# Shaping a minibinder against S-adenosylmethionine decarboxylase proenzyme

The target is S-adenosylmethionine decarboxylase proenzyme from a Dehalococcoidia bacterium.

Target sequence: MPKELSLHLLIDGSFGDINKMYDQDALANFLREYPSTLGMNIIHGPVVLPYSAPNPLDSGISGFVVIAESHISVHTFPERNYINIDIFSCRSFDSDKAISDIKAFFSLQTIKSWLVERGLEYLDQNPDGPSNTNQLDAAVNTN

Starting binder: GIAVEPLIVRLPDADDPGRIKEIPIRVRQLDPDGRGLSDAELQRIARAVAAAYYFEAAMRRLRRQ

A model of the two together, with the target as the first chain:
């Protein structure tokens, strides 16, 4: 079986359908039904958890679904009209389709997205290694 | 066009937090009139890579059980 890069699509969206951002059932149905349209098969979930923060601007819904060594996560902040979606997969998927589908489902007016490729050391796509590559410290001791 | 930027994300090793795990990545902007990634965008990406890394580590532990 040929190896593929792990892909991680990051989507930050704003000015969308606030009612869906408050709607636990809509989010659960999205997480349950959408992965198959990208060729992904669920092994656990969805899990959808509402969060009522002391500051309502931080309130929203977090949800995720597990796909074999992969995941899709959604975090909504309806009082900010903002949504954060991550799609991580051990296999390639149609990221342009995912962006379009998510924009349509949440009616997002503003989108930023990045595709992160990981697993480069297994595929020899970077045979000299990551020398002279920018280094990012992601280590945050959060409580 | 497609812009591709190779990066290394450094974070505590999931199995030995006293050691640093280095994760080589490539980042492609999907709205490609950008001239590179801002510091804020790099941190957003680094946090996402970290979350995925620790999620994978947790899944490995669950599957061993």
């Amino acid at each position: 079986m040929p190896k593929e890069l792990s892909l991680h699509l990051l989507i930050d969206g704003s000015f969308g359908d606030i009612n869906k951002m408050y709607d636990q059932d809509a989010l659960a149905n999205f997480l349950r039904e959408y992965p198959s349209t990208l060729g992904m098969n669920i092994i656990h979930g969805p899990v959808v958890l509402p969060y009522s923060a002391p500051n309502p601007l931080d309130s929203g819904i977090s949800g995720f679904v597990v796909i074999a060594e992969s995941h899709i996560s959604v975090h909504t902040f309806p009082e900010r009209n903002y949504i954060n979606i991550d799609i991580f997969s051990c296999r390639s998927f149609d990221s342009d389709k995912a962006i379009s589908d998510i924009k349509a489902f949440f009616s997002l007016q503003t989108i930023k997205s990045w595709l992160v490729e990981r697993g480069l050391e297994y595929l020899d796509q970077n045979p000299d290694g990551p020398s002279n590559t920018n280094q990012l410290d992601a280590a945050v001791n959060t409580n | 066009g497609i812009a591709v930027e190779p990066l290394i994300v450094r974070l505590p090793d999931a199995d030995d937090p006293g050691r640093i795990k280095e994760i080589p990545i490539r980042v492609r902007q999907l709205d490609p009139d950008g001239r590179g990634l801002s510091d804020a965008e790099l941190q957003r990406i680094a946090r996402a890579v970290a979350a995925a890394y620790y999620f994978e580590a947790a899944m490995r532990r669950l599957r061993r059980q």

All structures and outcomes here are model predictions, not experimental measurements.

## The helix and second strand

Step 1 gives the binder tyrosine in place of Glu22, aspartate in place of Leu37 and leucine in place of Glu41. Glu22 and Leu37 only graze the target; Glu41, on the helix, forms a salt bridge with target Lys112 and rests against Trp114. Predicted affinity decreases. Tyr22 reaches target Gly129 and Pro130, and Asp37 makes no lasting contact. Leu41 keeps Trp114 but cannot pair with lysine, a possible cost.

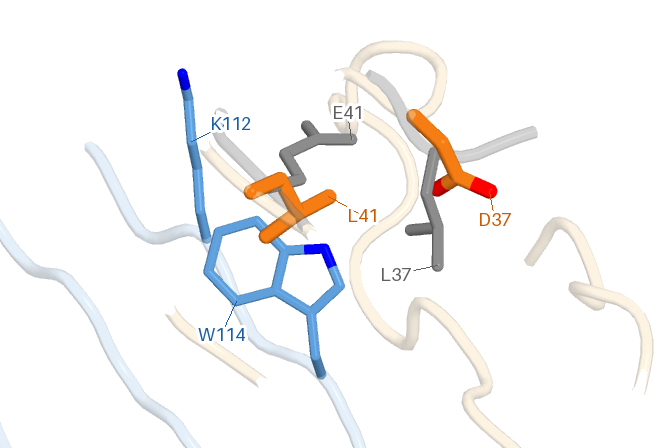
Leu41 and Asp37 with target Lys112 and Trp114; in close-ups, old side chains are gray, new ones orange and target residues blue. These views use one predicted model apiece and draw its polar contacts as dashes; the text counts only contacts that most of the models share.

Step 2 tries alanine in place of Pro12, leucine in place of Arg26 and valine in place of Arg44. Pro12 has no stable contact. Arg26, on the second strand, binds target Glu117 through backbone and charge, while helical Arg44 pairs with target Asp12 and Asp86. The changes are expected to hurt. Leu26 keeps the backbone bond, but Val44 loses contact, so the missing salt bridges may be responsible.

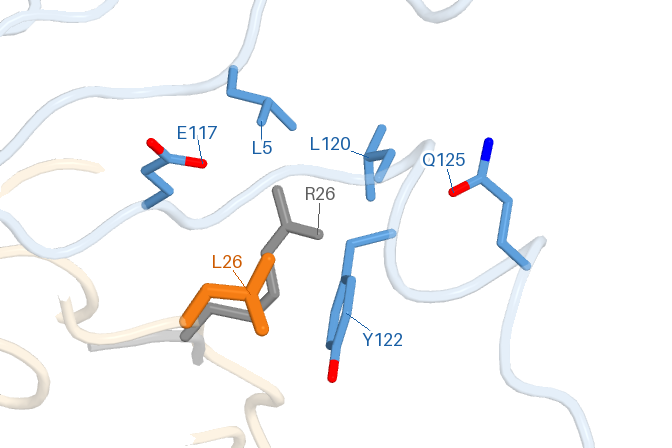
Leucine in place of Arg26, with target Glu117, Leu120 and Tyr122.

## The two strands

Step 3 puts lysine in place of Leu7, a first-strand residue lying against target Asn134, and glutamate in place of Arg26, the partner of target Glu117. Predicted affinity is essentially unchanged, and the starting design remains the running best. Lys7 adds target Leu136. Glu26 keeps its backbone bond despite facing a like charge, suggesting that the salt bridge here is dispensable.

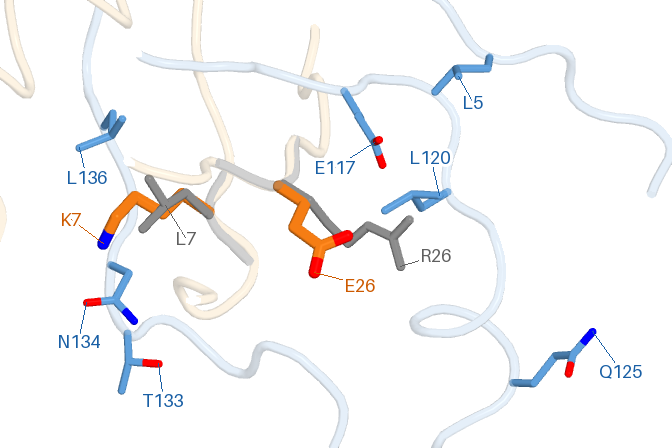
Glu26 and Lys7, with target Glu117, Asn134 and Leu136.

Step 4 brings leucine in place of Arg10, tyrosine in place of Arg26 and asparagine in place of Glu56. The old residues pair with target Asp137, Glu117 and Arg118, respectively. Predicted binding holds level, so nothing is kept. All these salt bridges vanish, though Tyr26 retains the backbone bond; apparently none is essential.

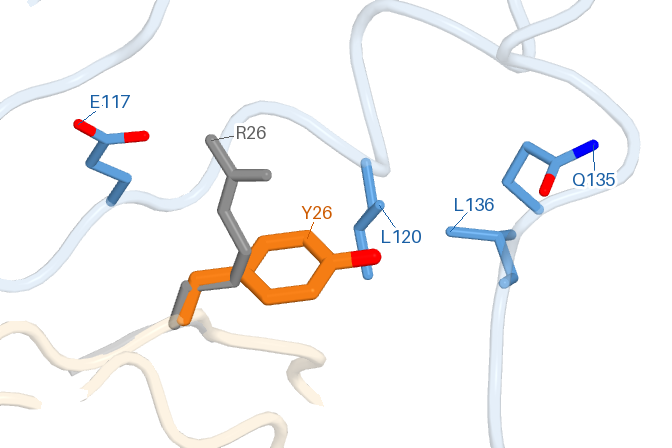
Tyrosine in place of Arg26, with target Glu117 and Leu120, the old binder overlaid on the new pose.

Step 5 alters the first strand, with glutamate in place of Ile2, which has no settled contact, and aspartate in place of Pro6, which brushes target Thr133 and Asn134. This better predicted binder becomes the running best. Glu2 stays free, while Asp6 meets target Pro130 and bonds to the backbone of Asn134. Proline has no amide hydrogen to donate, so removing it may improve strand pairing.

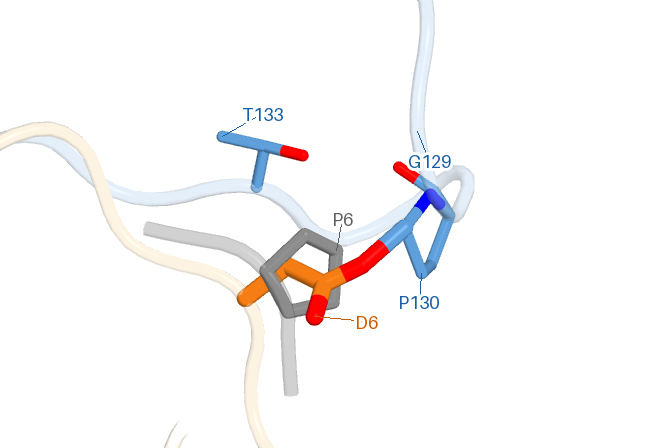
Aspartate in place of Pro6, with target Gly129, Pro130 and Thr133.

Step 6 uses asparagine in place of Arg10, isoleucine in place of Ala52 and valine in place of Glu56. Arg10 pairs with target Asp137, both helix residues touch target Phe88, and Glu56 also pairs with Arg118. The combination is predicted to diminish binding. Asn10 hydrogen-bonds to target Gln135, Val56 nearly loses contact, and Ile52 reaches target His8 and His71. The same salt bridges went harmlessly in step 4, so the branched newcomers may fit poorly.

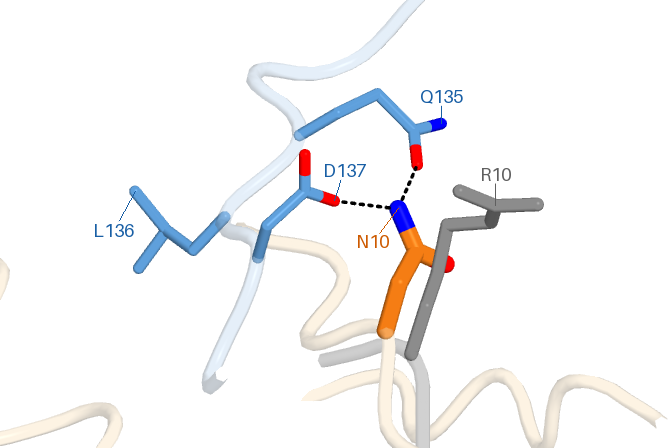
Asparagine in place of Arg10, with target Gln135, Leu136 and Asp137.

Step 7 places valine in place of Ile8, valine in place of Ile25 and aspartate in place of Leu30. Ile8 pairs with the backbone of target Asn134 and Leu136, Ile25 lies on target Val116 and Arg118, and Leu30 on Ser113 and Leu115. Predicted affinity increases, and all three changes carry forward. Val8 loosens its hold, Val25 keeps its partners, and Asp30 makes a backbone hydrogen bond to target Lys112. These contacts do not clearly explain the gain.

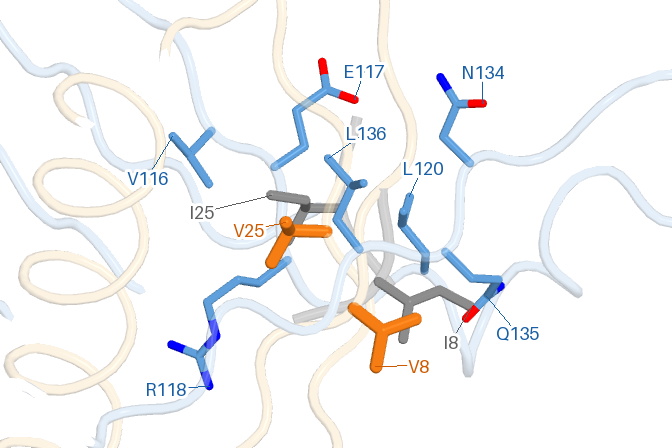
Val8 and Val25, with target Val116, Arg118, Asn134 and Leu136.

Step 8 tests glutamate in place of Arg10, glutamate in place of Asp30 and alanine in place of Arg63. The arginines pair with target Asp137 and Glu69, respectively, and Asp30 bonds to target Lys112. No real difference in binding is predicted, and the running best stands. Glu30 keeps its bond while Glu10 and Ala63 disengage, so both arginines seem optional.

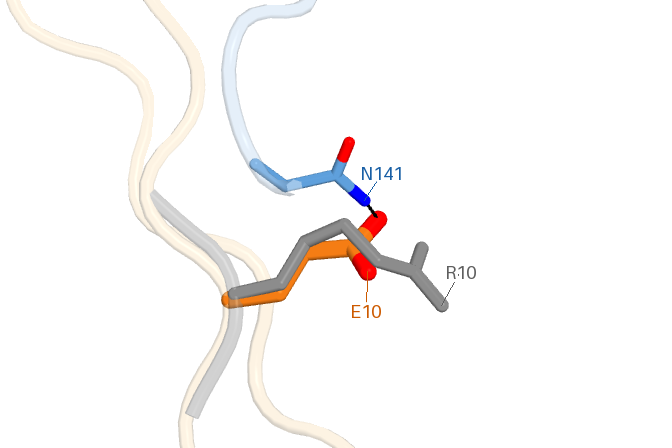
Glutamate in place of Arg10, with target Asn141, the old binder overlaid on the new pose.

## The helix face and neighboring strands

Step 9 introduces phenylalanine in place of Arg10, phenylalanine in place of Pro12 and tyrosine in place of Ala48. Arg10 binds target Asp137 and Val140, Pro12 is free, and Ala48 sits against target Leu10. The result is a poorer predicted binder. Neither phenylalanine finds a firm hold. Tyr48 spreads to target His8, Asn84 and Asp86, while binder Arg44 loses Leu10 and Asp86, perhaps crowded out by the ring.

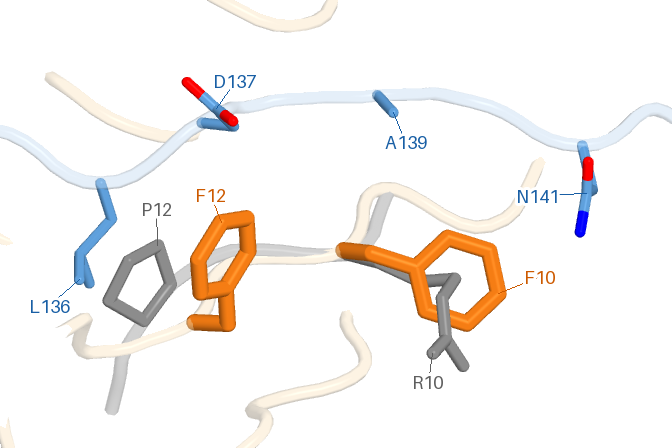
Phe10 and Phe12, with target Leu136, Asp137 and Ala139, the old binder overlaid on the new pose.

Step 10 has asparagine in place of Pro24, which skims the target around Gly119, and aspartate in place of Gln29, which hydrogen-bonds to target Lys112 and touches Trp114. The pair is expected to hurt. Asn24 remains peripheral, while Asp29 and binder Asp31 both gain salt bridges to Lys112. The contacts leave the loss unexplained.

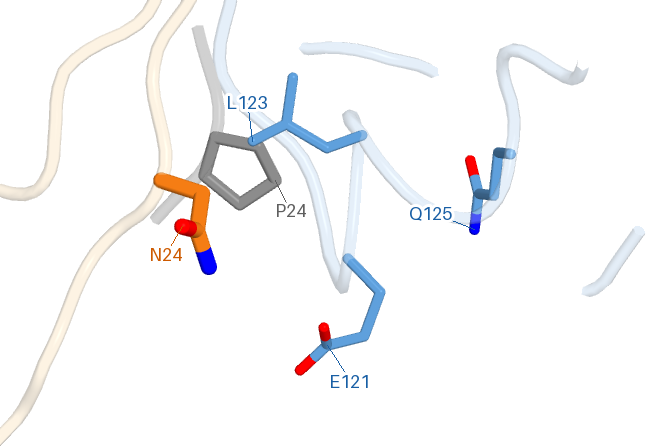
Asparagine in place of Pro24, with target Glu121, Leu123 and Gln125.

Step 11 combines methionine in place of Leu7, histidine in place of Arg26 and tyrosine in place of Arg44. Leu7 touches target Leu136, Arg26 bonds to the Glu117 backbone, and Arg44 engages target Leu10, Ile11, Asp12 and Asp86. Predicted affinity decreases sharply. Met7 and His26 keep those contacts. Tyr44 retains Leu10 and finds Asn84 and Trp114, but its neutral ring cannot form salt bridges, the likeliest cost.

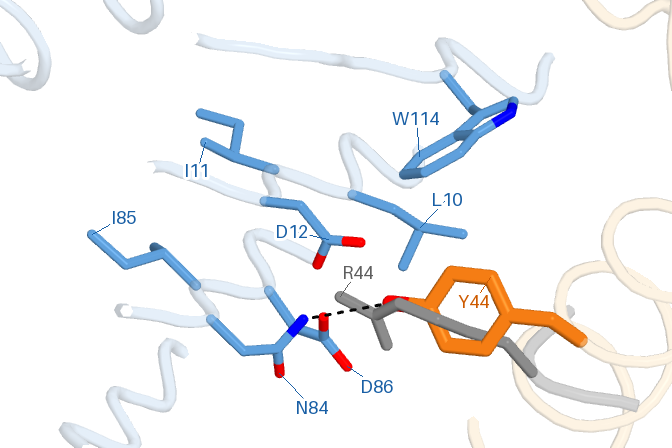
Tyrosine in place of Arg44, with target Leu10, Asp12, Asn84, Asp86 and Trp114.

Step 12 sets leucine in place of Val25, serine in place of Arg44 and tyrosine in place of Phe55. Val25 lies on target Val116 and Arg118, Arg44 holds the target aspartates, and Phe55 covers target Val66 and His71. These changes are predicted to diminish binding. Leu25 keeps its partners, Tyr55 loses Val66, and Ser44 detaches, again pointing to a need for arginine's reach and charge.

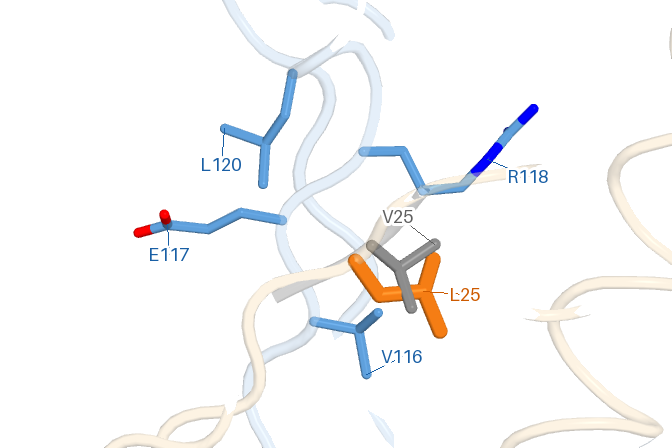
Leucine in place of Val25, with target Val116 and Arg118.

Step 13 offers leucine in place of Glu5, which grazes target Asn134, and threonine in place of Leu11, which has no regular partner. The changes are expected neither to help nor to hurt, and are dropped. Leu5 meets target Gln135 and Thr11 stays free, suggesting that this strand's side chains matter little.

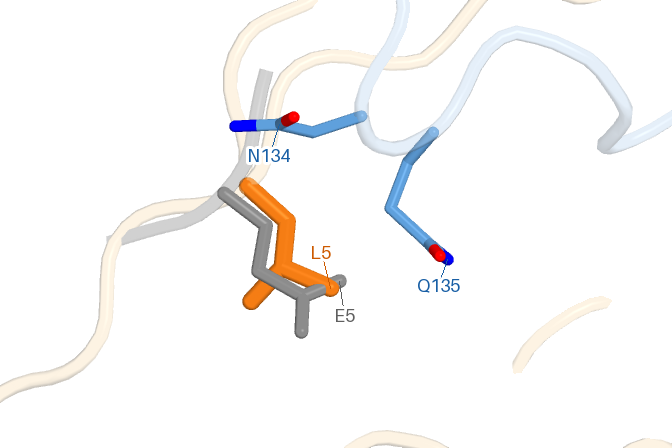
Leucine in place of Glu5, with target Asn134 and Gln135.

Step 14 installs alanine in place of Pro17, tyrosine in place of Gln29 and aspartate in place of Ala52. Pro17 is a loop residue without lasting contacts, Gln29 meets target Lys112 and Trp114, and Ala52 touches target Phe88. The set is predicted to boost binding and becomes the running best. Ala17 stays free, Tyr29 keeps Trp114, and Asp52 adds hydrogen bonds to target His8 and His71. Its carboxylate may satisfy the histidines as isoleucine could not, though no step isolates it.

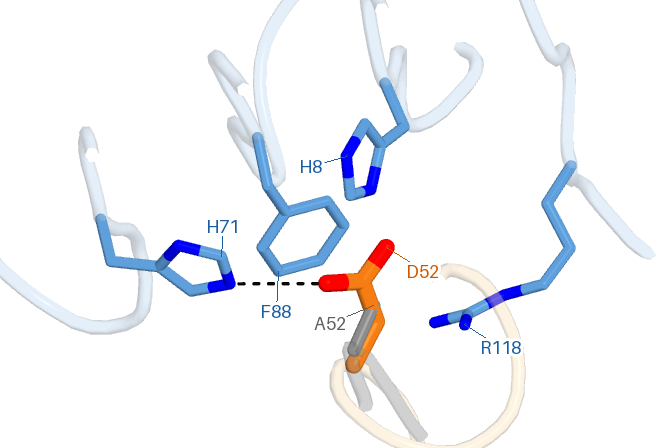
Aspartate in place of Ala52, with target His8, His71, Phe88 and Arg118.

Step 15 tries tyrosine in place of Val25, valine in place of Arg44 and serine in place of Ala48. Val25 touches target Val116 and Arg118, Arg44 holds target Leu10 and Asp12, and Ala48 now meets target His8. This is a much poorer predicted binder. Tyr25 keeps its partners, Ser48 shifts to Leu10, and Val44 loses contact, which probably accounts for part of the drop.

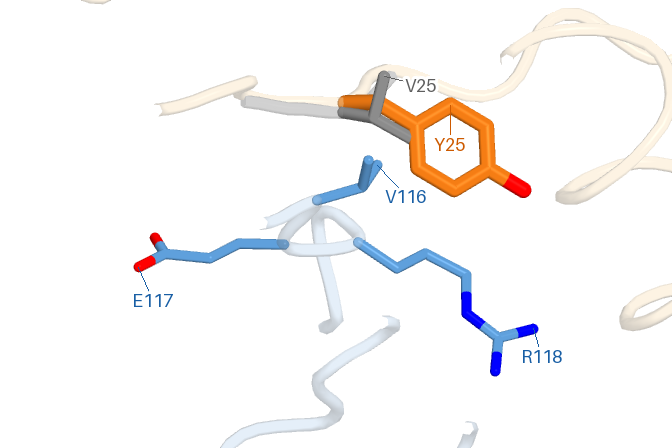
Tyrosine in place of Val25, with target Val116, Glu117 and Arg118, the old binder overlaid on the new pose.

Step 16 puts alanine in place of Arg26, tryptophan in place of Glu41 and methionine in place of Glu56. Arg26 bonds to the target's Glu117 backbone, and the glutamates pair with target Lys112 and Arg118, respectively. Predicted affinity decreases steeply. Ala26 keeps its bond, Trp41 lies against Lys112 and Trp114, and Met56 moves to target Ser70. Both glutamate salt bridges go and other helix contacts slip, suggesting a poorly seated helix.

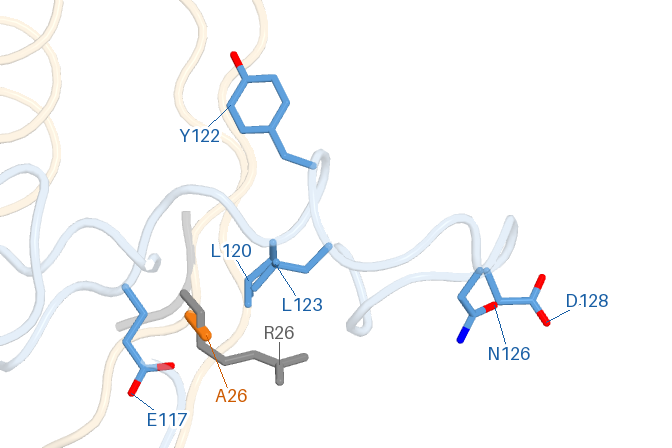
Alanine in place of Arg26, with target Glu117, Leu120 and Tyr122.

## What the target wants

The best design overall comes from step 14 and also carries the changes of steps 5 and 7. It is a far better predicted binder than the start, with a confidently modelled interface.

Final binder: GEAVEDLVVRLPDADDAGRIKEIPVRVRYDDPDGRGLSDAELQRIARAVAADYYFEAAMRRLRRQ

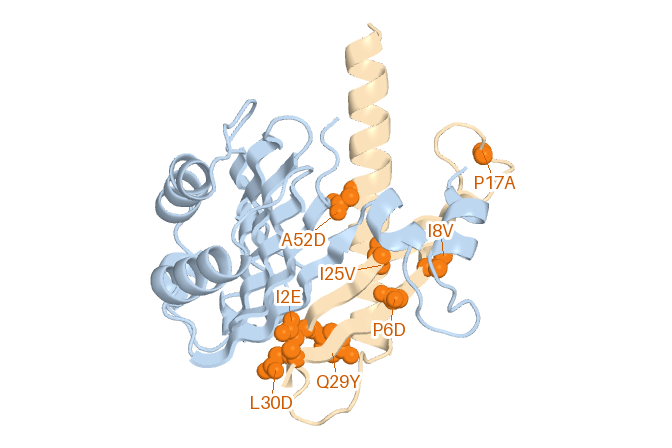
The final complex, target pale blue and binder pale orange, with side chains that differ from the start as orange spheres.

The predictions favor a binder strand that pairs with the target backbone at Leu115 and Glu117 through binder positions 28 and 26, a bond that survives every side chain tried at 26. Alongside, compact Val25 lies on target Val116 and Arg118, while Val27 and Tyr29 cover target Trp114.

On the binder's helix, they favor arginine at 44 facing target Asp12, glutamate at 41 facing Lys112, small alanine at 48, aspartate at 52 between His8 and His71, and phenylalanine at 55 against His71. Binder Arg10 and Arg63 appear dispensable, and Glu56 tolerates asparagine.

Because changes come in groups, each attribution is an inference. Still, the predictions argue against removing Arg44, against hydrophobic replacements at binder positions 41 and 56, and against bulky rings at 25 and 48.